# Single-residue changes in a minibinder against head decoration protein D

The surface that the binder covers is made mostly of loops, together with a few helix and strand residues. It belongs to bacteriophage lambda head decoration protein D from Firmicutes bacterium ADurb.Bin193, and the sequence used may be one domain of that protein. The binder is a helical miniprotein of 63 residues. Every structure and binding effect described here is predicted by computation, not measured.

Target sequence: MAAGTWTFTNTGRTSLIDGTFDIDGDTWKMALFLSTSNLGASSTTFAGVTNEHAAANGYSAGGIAITLTLAGTTTVTVDISSDPVWTASGGSIVARFAAIYEVAGNVLCYALLDDTPADVTATDGNTLTVAANASGVFTLA

Starting binder sequence: LTEKEAKELMKMVRKEGFPPKILAYMEEMAKRAIDNGASYDATRKDFLQNMEELKEALKKKAA

This is the structural model for those sequences.
């Protein structure tokens, strides 16, 4: 077990509360970022986050579409319905961070792919999967 | 991706009538593809997929 926890951006918290985000209705993607990215708690829009993984080696600009789901009653879990998988092709996919964001909007949260910290590498022909843990992305109780 | 190719892709995107916020997002994705030397074929495939997903999302919100 090496992945870090999902951390809200400051704007992500506000967007959850003020009605900007519709967790199970908005269009969500997960994108991968290099260790040199400015991604962090003060990030706002996706467009303002630097050093996304190049659109090469099986990675697409903007990352992979994901679906966020709501489950539970007393404790509501926000989870990813199908874990995103990148298949490296023609070279390696190497990244430090993942971010979940609303397309054309704000970053919800981010995590280290390896909380050592270290870069994670998927070599040519191999996959990089970002799996939600047992508690999903986050809970509200 | 070259600037000429990005203009061609954005012309395709603009035909769909997306809101300005979505157009700005797609322009940012084109800029990233240029900066990173992405191929035209891969970028076009990604843009077509993104446009279809965005159309569905906008249709859902309008309902």
């Amino acid at each position: 077990m090496a992945a870090g926890t999902w951390t809200f951006t400051n704007t992500g918290r506000t967007s959850l509360i003020d009605g900007t985000f519709d967790i199970d209705g908005d269009t969500w993607k997960m994108a991968l970022f290099l260790s040199t990215s400015n991604l962090g708690a003060s990030s706002t829009t996706f467009a303002g986050v630097t050093n996304e993984h190049a659109a090469a080696n099986g990675y697409s600009a903007g990352g992979i579409a994901i679906t966020l789901t709501l489950a539970g009653t007393t404790t509501v879990t926000v989870d990813i319905s199908s874990d995103p998988v990148w298949t490296a092709s023609g070279g390696s996919i190497v990244a430090r961070f993942a971010a979940i964001y609303e397309v054309a909007g704000n970053v919800l949260c981010y995590a280290l792919l390896d909380d050592t910290p270290a870069d994670v590498t998927a070599t040519d022909g191999n996959t990089l999967t970002v799996a939600a843990n047992a508690s999903g992305v986050f809970t509200l109780a | 991706l070259t600037e000429k190719e990005a203009k061609e892709l954005m012309k395709m995107v603009r035909k769909e009538g997306f809101p300005p916020k979505i157009l700005a997002y797609m322009e940012e994705m084109a800029k990233r593809a240029i900066d990173n030397g992405a191929s035209y074929d891969a970028t076009r495939k990604d843009f077509l997929q993104n446009m279809e997903e965005l159309k569905e999302a906008l249709k859902k919100k309008a309902a």

Each round makes one change to the running best and is judged against it. The first running best is the starting design, which cannot be placed on the target with confidence.

## 1. Arginine 32 to glutamine

Changing arginine 32 to glutamine, in the binder's second helix, decreases predicted affinity. The side chain becomes shorter and loses its positive charge, but neither design has a reliable placement, so no particular contact explains the loss. Arg32 stays.

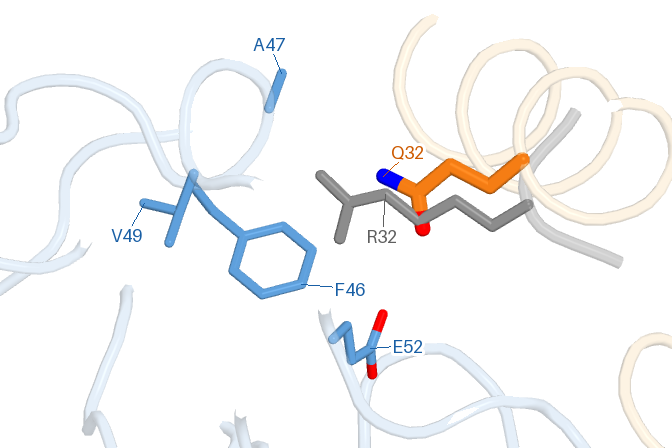
Arginine 32 to glutamine, with the old side chain gray, the new one orange, and target Phe46, Ala47, Val49 and Glu52 blue. Throughout, dashed lines are the polar contacts of just the one model drawn; only those that persist from model to model count as bonds in the text.

## 2. Aspartate 46 to lysine

Predicted affinity is about the same after changing aspartate 46 to lysine in the binder's third helix. The binding geometry is uncertain with either charge, and the change is not kept.

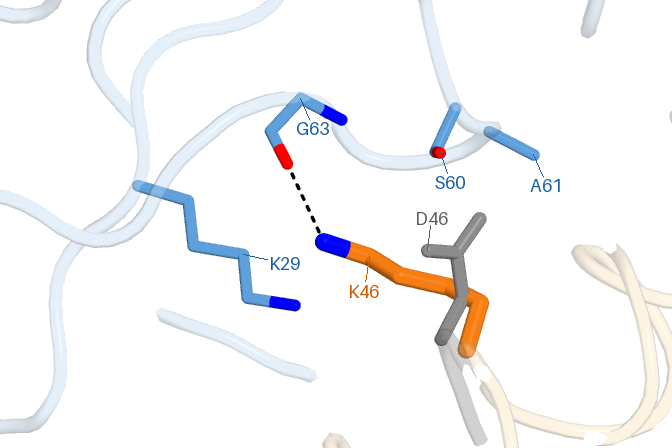
Aspartate 46 to lysine, with target Lys29, Ser60, Ala61 and Gly63.

## 3. Alanine 38 to glycine

In a binder loop, changing alanine 38 to glycine leaves predicted affinity essentially unchanged. Gly38 grazes target Ala55, but losing the methyl group brings no evident benefit. The starting design remains the running best.

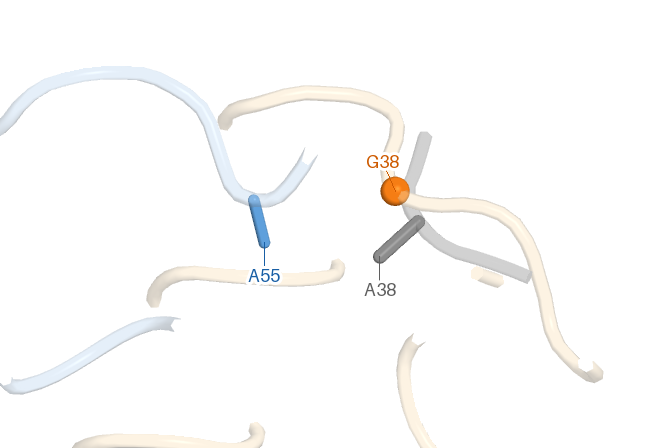
Alanine 38 to glycine, with target Ala55.

## 4. Asparagine 50 to tyrosine

The change of asparagine 50 to tyrosine decreases predicted affinity. A bulky ring replaces a small amide on the binder's third helix, though without a dependable model of either complex the cause is unresolved. Asn50 is retained.

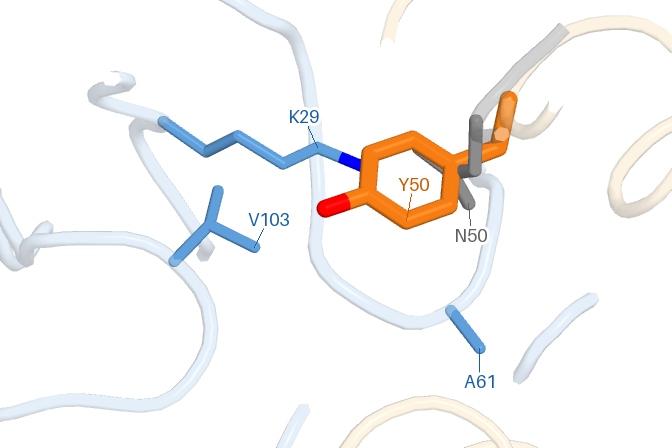
Asparagine 50 to tyrosine, with target Lys29, Ala61 and Val103.

## 5. Isoleucine 22 to leucine

Changing isoleucine 22 to leucine has no clear effect on predicted affinity. It moves the branch point of a hydrophobic side chain in the binder's second helix and leaves the placement unsettled. The change is dropped.

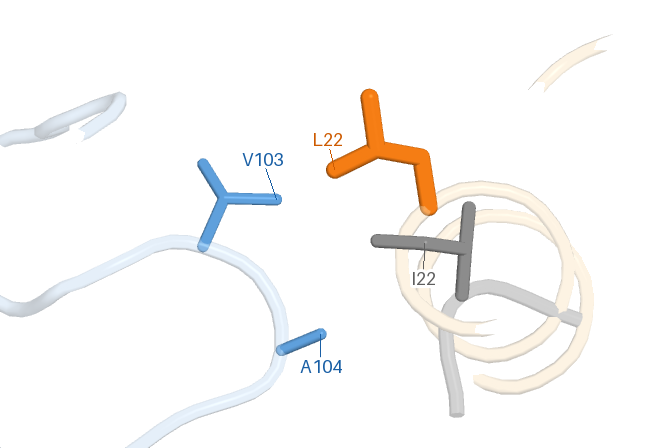
Isoleucine 22 to leucine, with target Val103 and Ala104.

## 6. Alanine 38 to serine

Predicted affinity holds steady on changing alanine 38 to serine. With a hydroxyl added to its loop, the binder still lacks a well-defined position on the target. Neither glycine nor serine improves on Ala38, which stays.

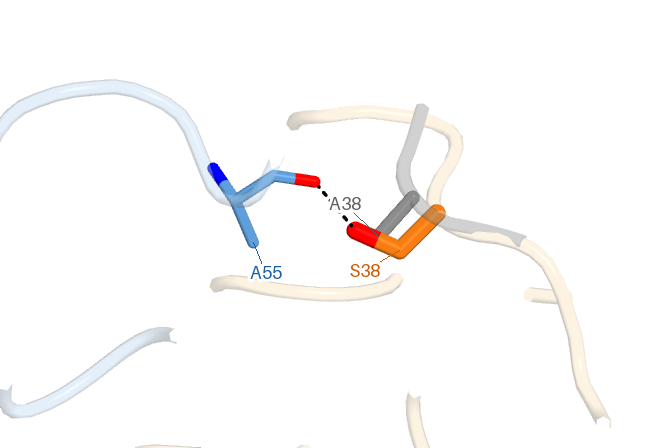
Alanine 38 to serine, with target Ala55.

## 7. Methionine 29 to phenylalanine

Changing methionine 29 to phenylalanine, in the second helix, increases predicted affinity greatly. The binder now takes a defined position, with Phe29 lying against target Phe46, Ala61 and Gly62. An aromatic ring, a methyl group and a stretch of backbone plausibly suit a flat, rigid ring better than flexible methionine. This design becomes the running best.

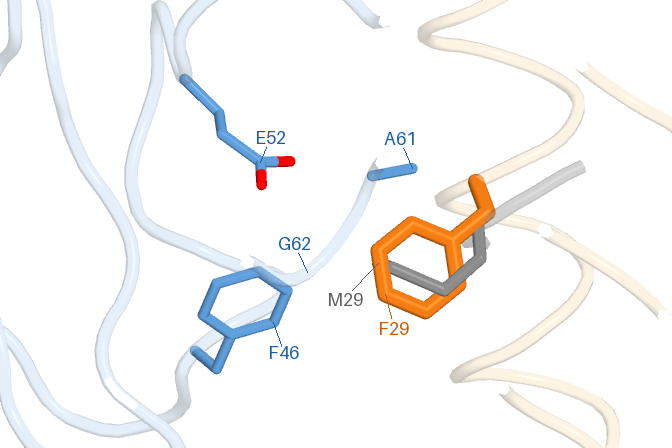
Methionine 29 to phenylalanine, with target Phe46, Glu52, Ala61 and Gly62.

## 8. Alanine 42 to threonine

With the change of alanine 42 to threonine, in the binder's third helix, predicted affinity increases. Ala42 only just reaches target Ala55, whereas Thr42 rests against it. The larger, branched side chain probably closes a small gap beside this target loop. Thr42 is carried forward with Phe29.

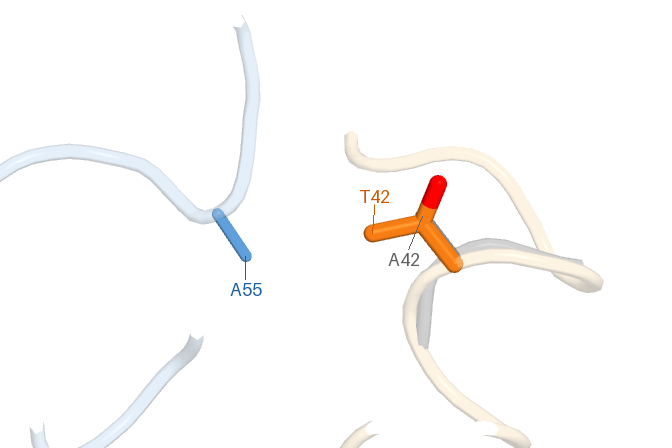
Alanine 42 to threonine, with target Ala55.

## 9. Lysine 21 to asparagine

Changing lysine 21 to asparagine decreases predicted affinity. Lys21, on the binder's second helix, brushes target Ala104 and Gly105, while the shorter Asn21 brushes only Ala104. Elsewhere, binder Tyr25 gains a hydrogen bond to target Tyr101. These small shifts do not clearly explain the decrease, and Lys21 stays.

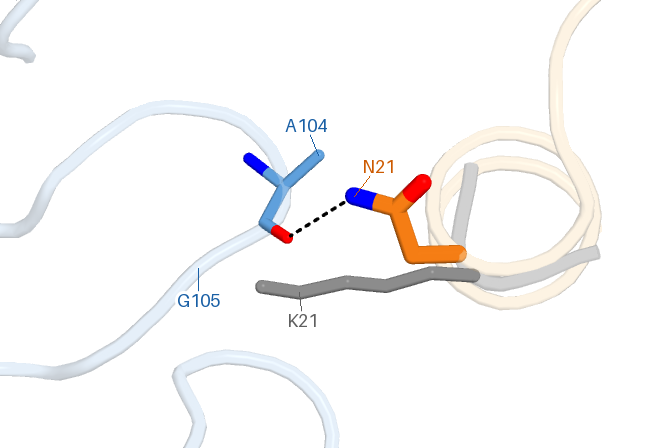
Lysine 21 to asparagine, with target Ala104 and Gly105.

## 10. Phenylalanine 29 to leucine

On changing phenylalanine 29 to leucine, predicted affinity decreases sharply. Leu29 still meets target Phe46 and Ala61 but misses Gly62. Binder Arg32 no longer lies against target Glu52, and target Ala61 loses both its packing with binder Asp46 and its backbone hydrogen bond with binder Asn50.

Closer contact between binder Lys21 and target Ala104, and a hydrogen bond from binder Tyr25 to target Tyr101, do not compensate. Since methionine and leucine both fare much worse, the ring's size and shape appear to matter beyond hydrophobicity alone. Phe29 is retained.

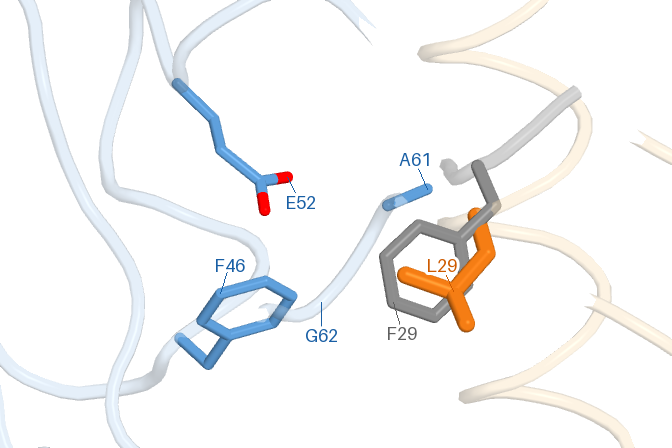
Phenylalanine 29 to leucine, with target Phe46, Glu52, Ala61 and Gly62.

## 11. Glutamate 28 to alanine

Changing glutamate 28 to alanine, in the binder's second helix, increases predicted affinity. Both side chains sit against target Ala47, so the contact differences lie elsewhere. Binder Ala57 now meets target Val103 as binder Leu54 leaves it, and binder Lys60 settles against target Gly25 and hydrogen bonds to its backbone. Binder Arg32 gives up a hydrogen bond to the backbone of target Ala47.

A small nonpolar residue may suit the methyl group of Ala47 and let the binder seat itself differently. Ala28 joins the running best.

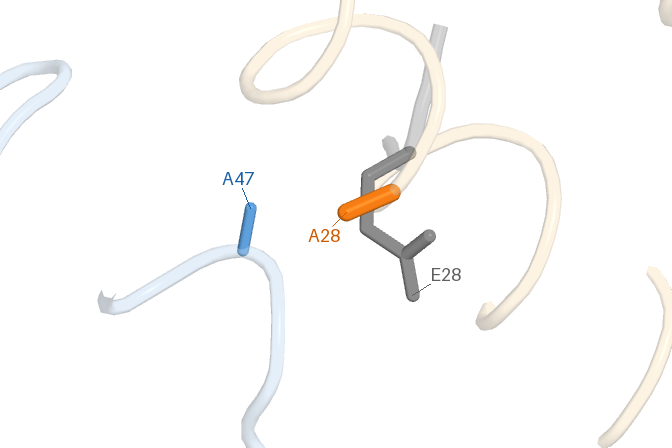
Glutamate 28 to alanine, with target Ala47.

## 12. Lysine 21 to asparagine

Made with Ala28 in place, the change of lysine 21 to asparagine leaves predicted affinity about level. Lys21 skims target Ala104 and Gly105, and Asn21 makes no persistent contact. The contrast with round 9 suggests that the cost of a change depends on the surrounding sequence. The running best keeps Lys21.

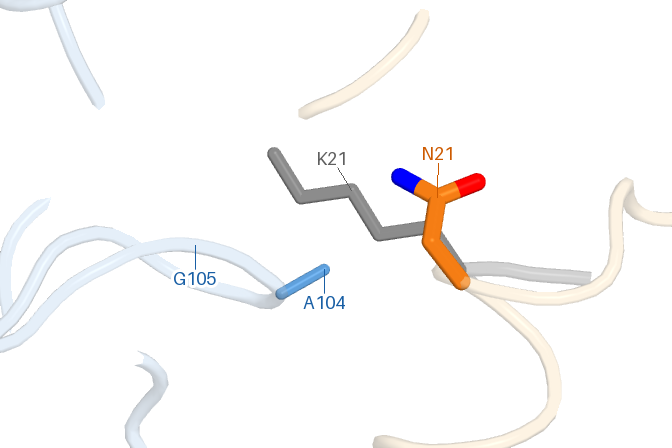
Lysine 21 to asparagine, with target Ala104 and Gly105.

## 13. Alanine 28 to threonine

After changing alanine 28 to threonine, predicted affinity decreases. Thr28 still contacts target Ala47, and binder Arg32 regains its hydrogen bond to that residue's backbone. However, binder Lys60 loses its packing and hydrogen bond with target Gly25, and binder Lys61 loses its hydrogen bond to the backbone of target Thr20. This partly reverses round 11, suggesting that bulk at position 28 disturbs the far end of the third helix. Ala28 stays.

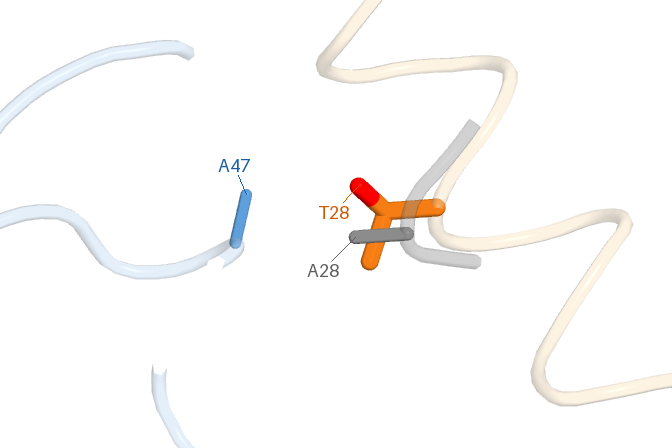
Alanine 28 to threonine, with target Ala47.

## 14. Glutamate 52 to alanine

Changing the binder's glutamate 52 to alanine makes no appreciable difference to predicted affinity. Neither side chain at this third-helix position stays in contact with the target, which probably explains the tolerance. The change is not adopted.

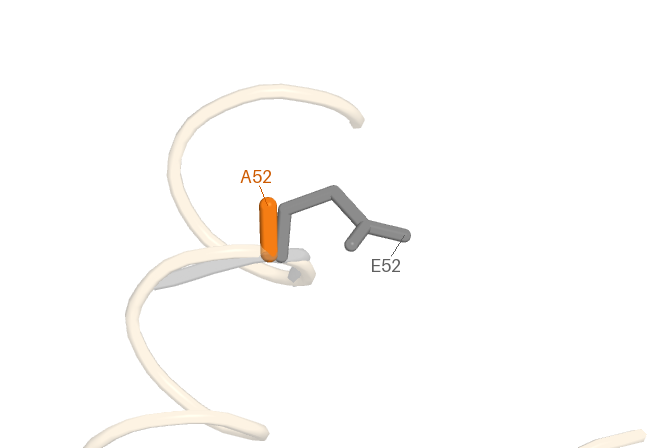
Glutamate 52 to alanine, with no target residue near enough to draw.

## 15. Glutamate 53 to glutamine

The change of glutamate 53 to glutamine decreases predicted affinity. Glu53, on the binder's third helix, lies against target Lys29 and forms a salt bridge with it, whereas Gln53 offers only a hydrogen bond. The side chains are similar in size, so the lost negative charge is the likely cause. Glu53 is retained.

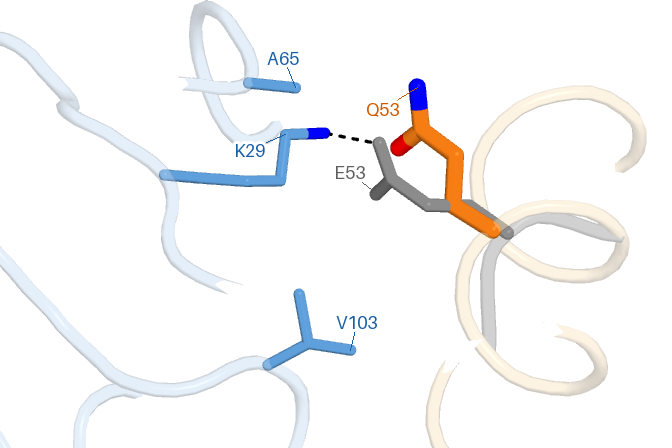
Glutamate 53 to glutamine, with target Lys29, Ala65 and Val103.

## 16. Tyrosine 25 to tryptophan

Changing tyrosine 25 to tryptophan, in the binder's second helix, causes a large decrease in predicted affinity. Tyr25 nestles among target Phe46, Tyr101, Val103 and Ala104. Trp25 keeps Phe46 but trades the others for target Ala47, Ala61, Gly62 and a hydrogen bond to target Glu52.

Binder Ile22 and Leu54 gain contact with target Ala104. Meanwhile, binder Arg32 loses its packing and backbone hydrogen bond with target Phe46, and binder Lys61 loses its hydrogen bond to target Thr20. The larger ring apparently cannot fit the tyrosine site and shifts the binder. Tyr25 stays.

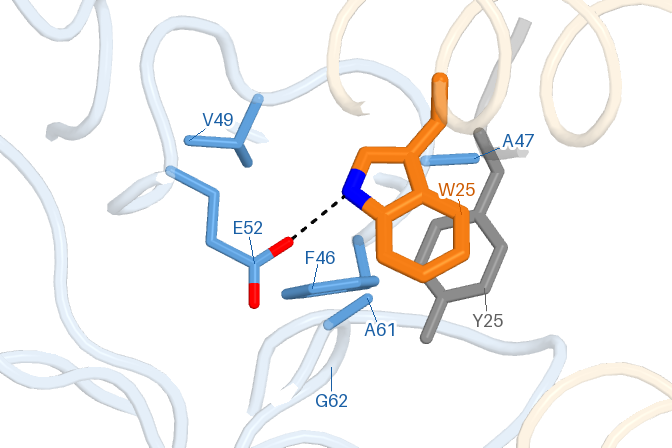
Tyrosine 25 to tryptophan, with the old binder overlaid on the new pose beside target Phe46, Ala47, Val49, Glu52, Ala61 and Gly62.

## The resulting design

The best design overall comes from round 11 and combines methionine 29 to phenylalanine, alanine 42 to threonine and glutamate 28 to alanine. Its predicted affinity is far above that of the start, and its interface is modelled with confidence.

Final binder sequence: LTEKEAKELMKMVRKEGFPPKILAYMEAFAKRAIDNGASYDTTRKDFLQNMEELKEALKKKAA

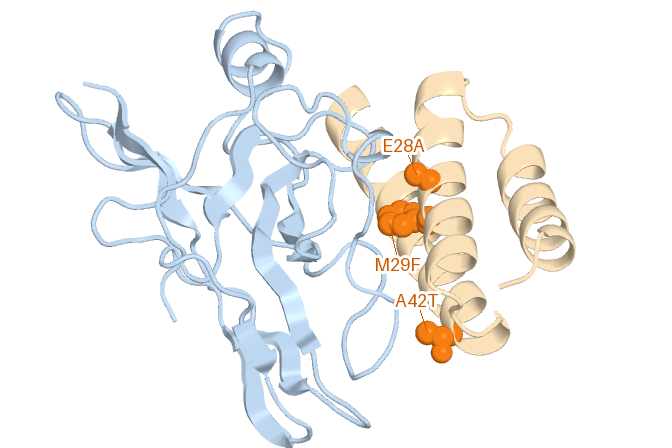
The whole final complex, with the target pale blue, the binder pale orange and side chains that differ from the start as orange spheres.

## What this target wants from a binder

The predictions favor aromatic residues of particular sizes around target Phe46: phenylalanine at binder position 29, reaching target Ala61 and Gly62, and tyrosine at position 25, reaching target Tyr101, Val103 and Ala104. They also favor a small alanine at position 28 against target Ala47, threonine at 42 against target Ala55, and a negative charge at 53 beside target Lys29.

Polar contacts surround this core in the final model. Binder Arg32 forms a salt bridge with target Glu52 and hydrogen bonds to the backbone of target Phe46 and Val49, while binder Asn50 bonds to target Lys29 and the Ala61 backbone. Binder Lys60 bonds to target Gly25, and binder Lys61 pairs with target Asp26 and Glu102, although neither lysine is tested directly.

On the binder, the predictions argue against methionine or leucine at 29, tryptophan at 25, glutamate or threonine at 28, and glutamine at 53. They also disfavor glutamine at 32 and tyrosine at 50, though that evidence comes only from designs with uncertain placement.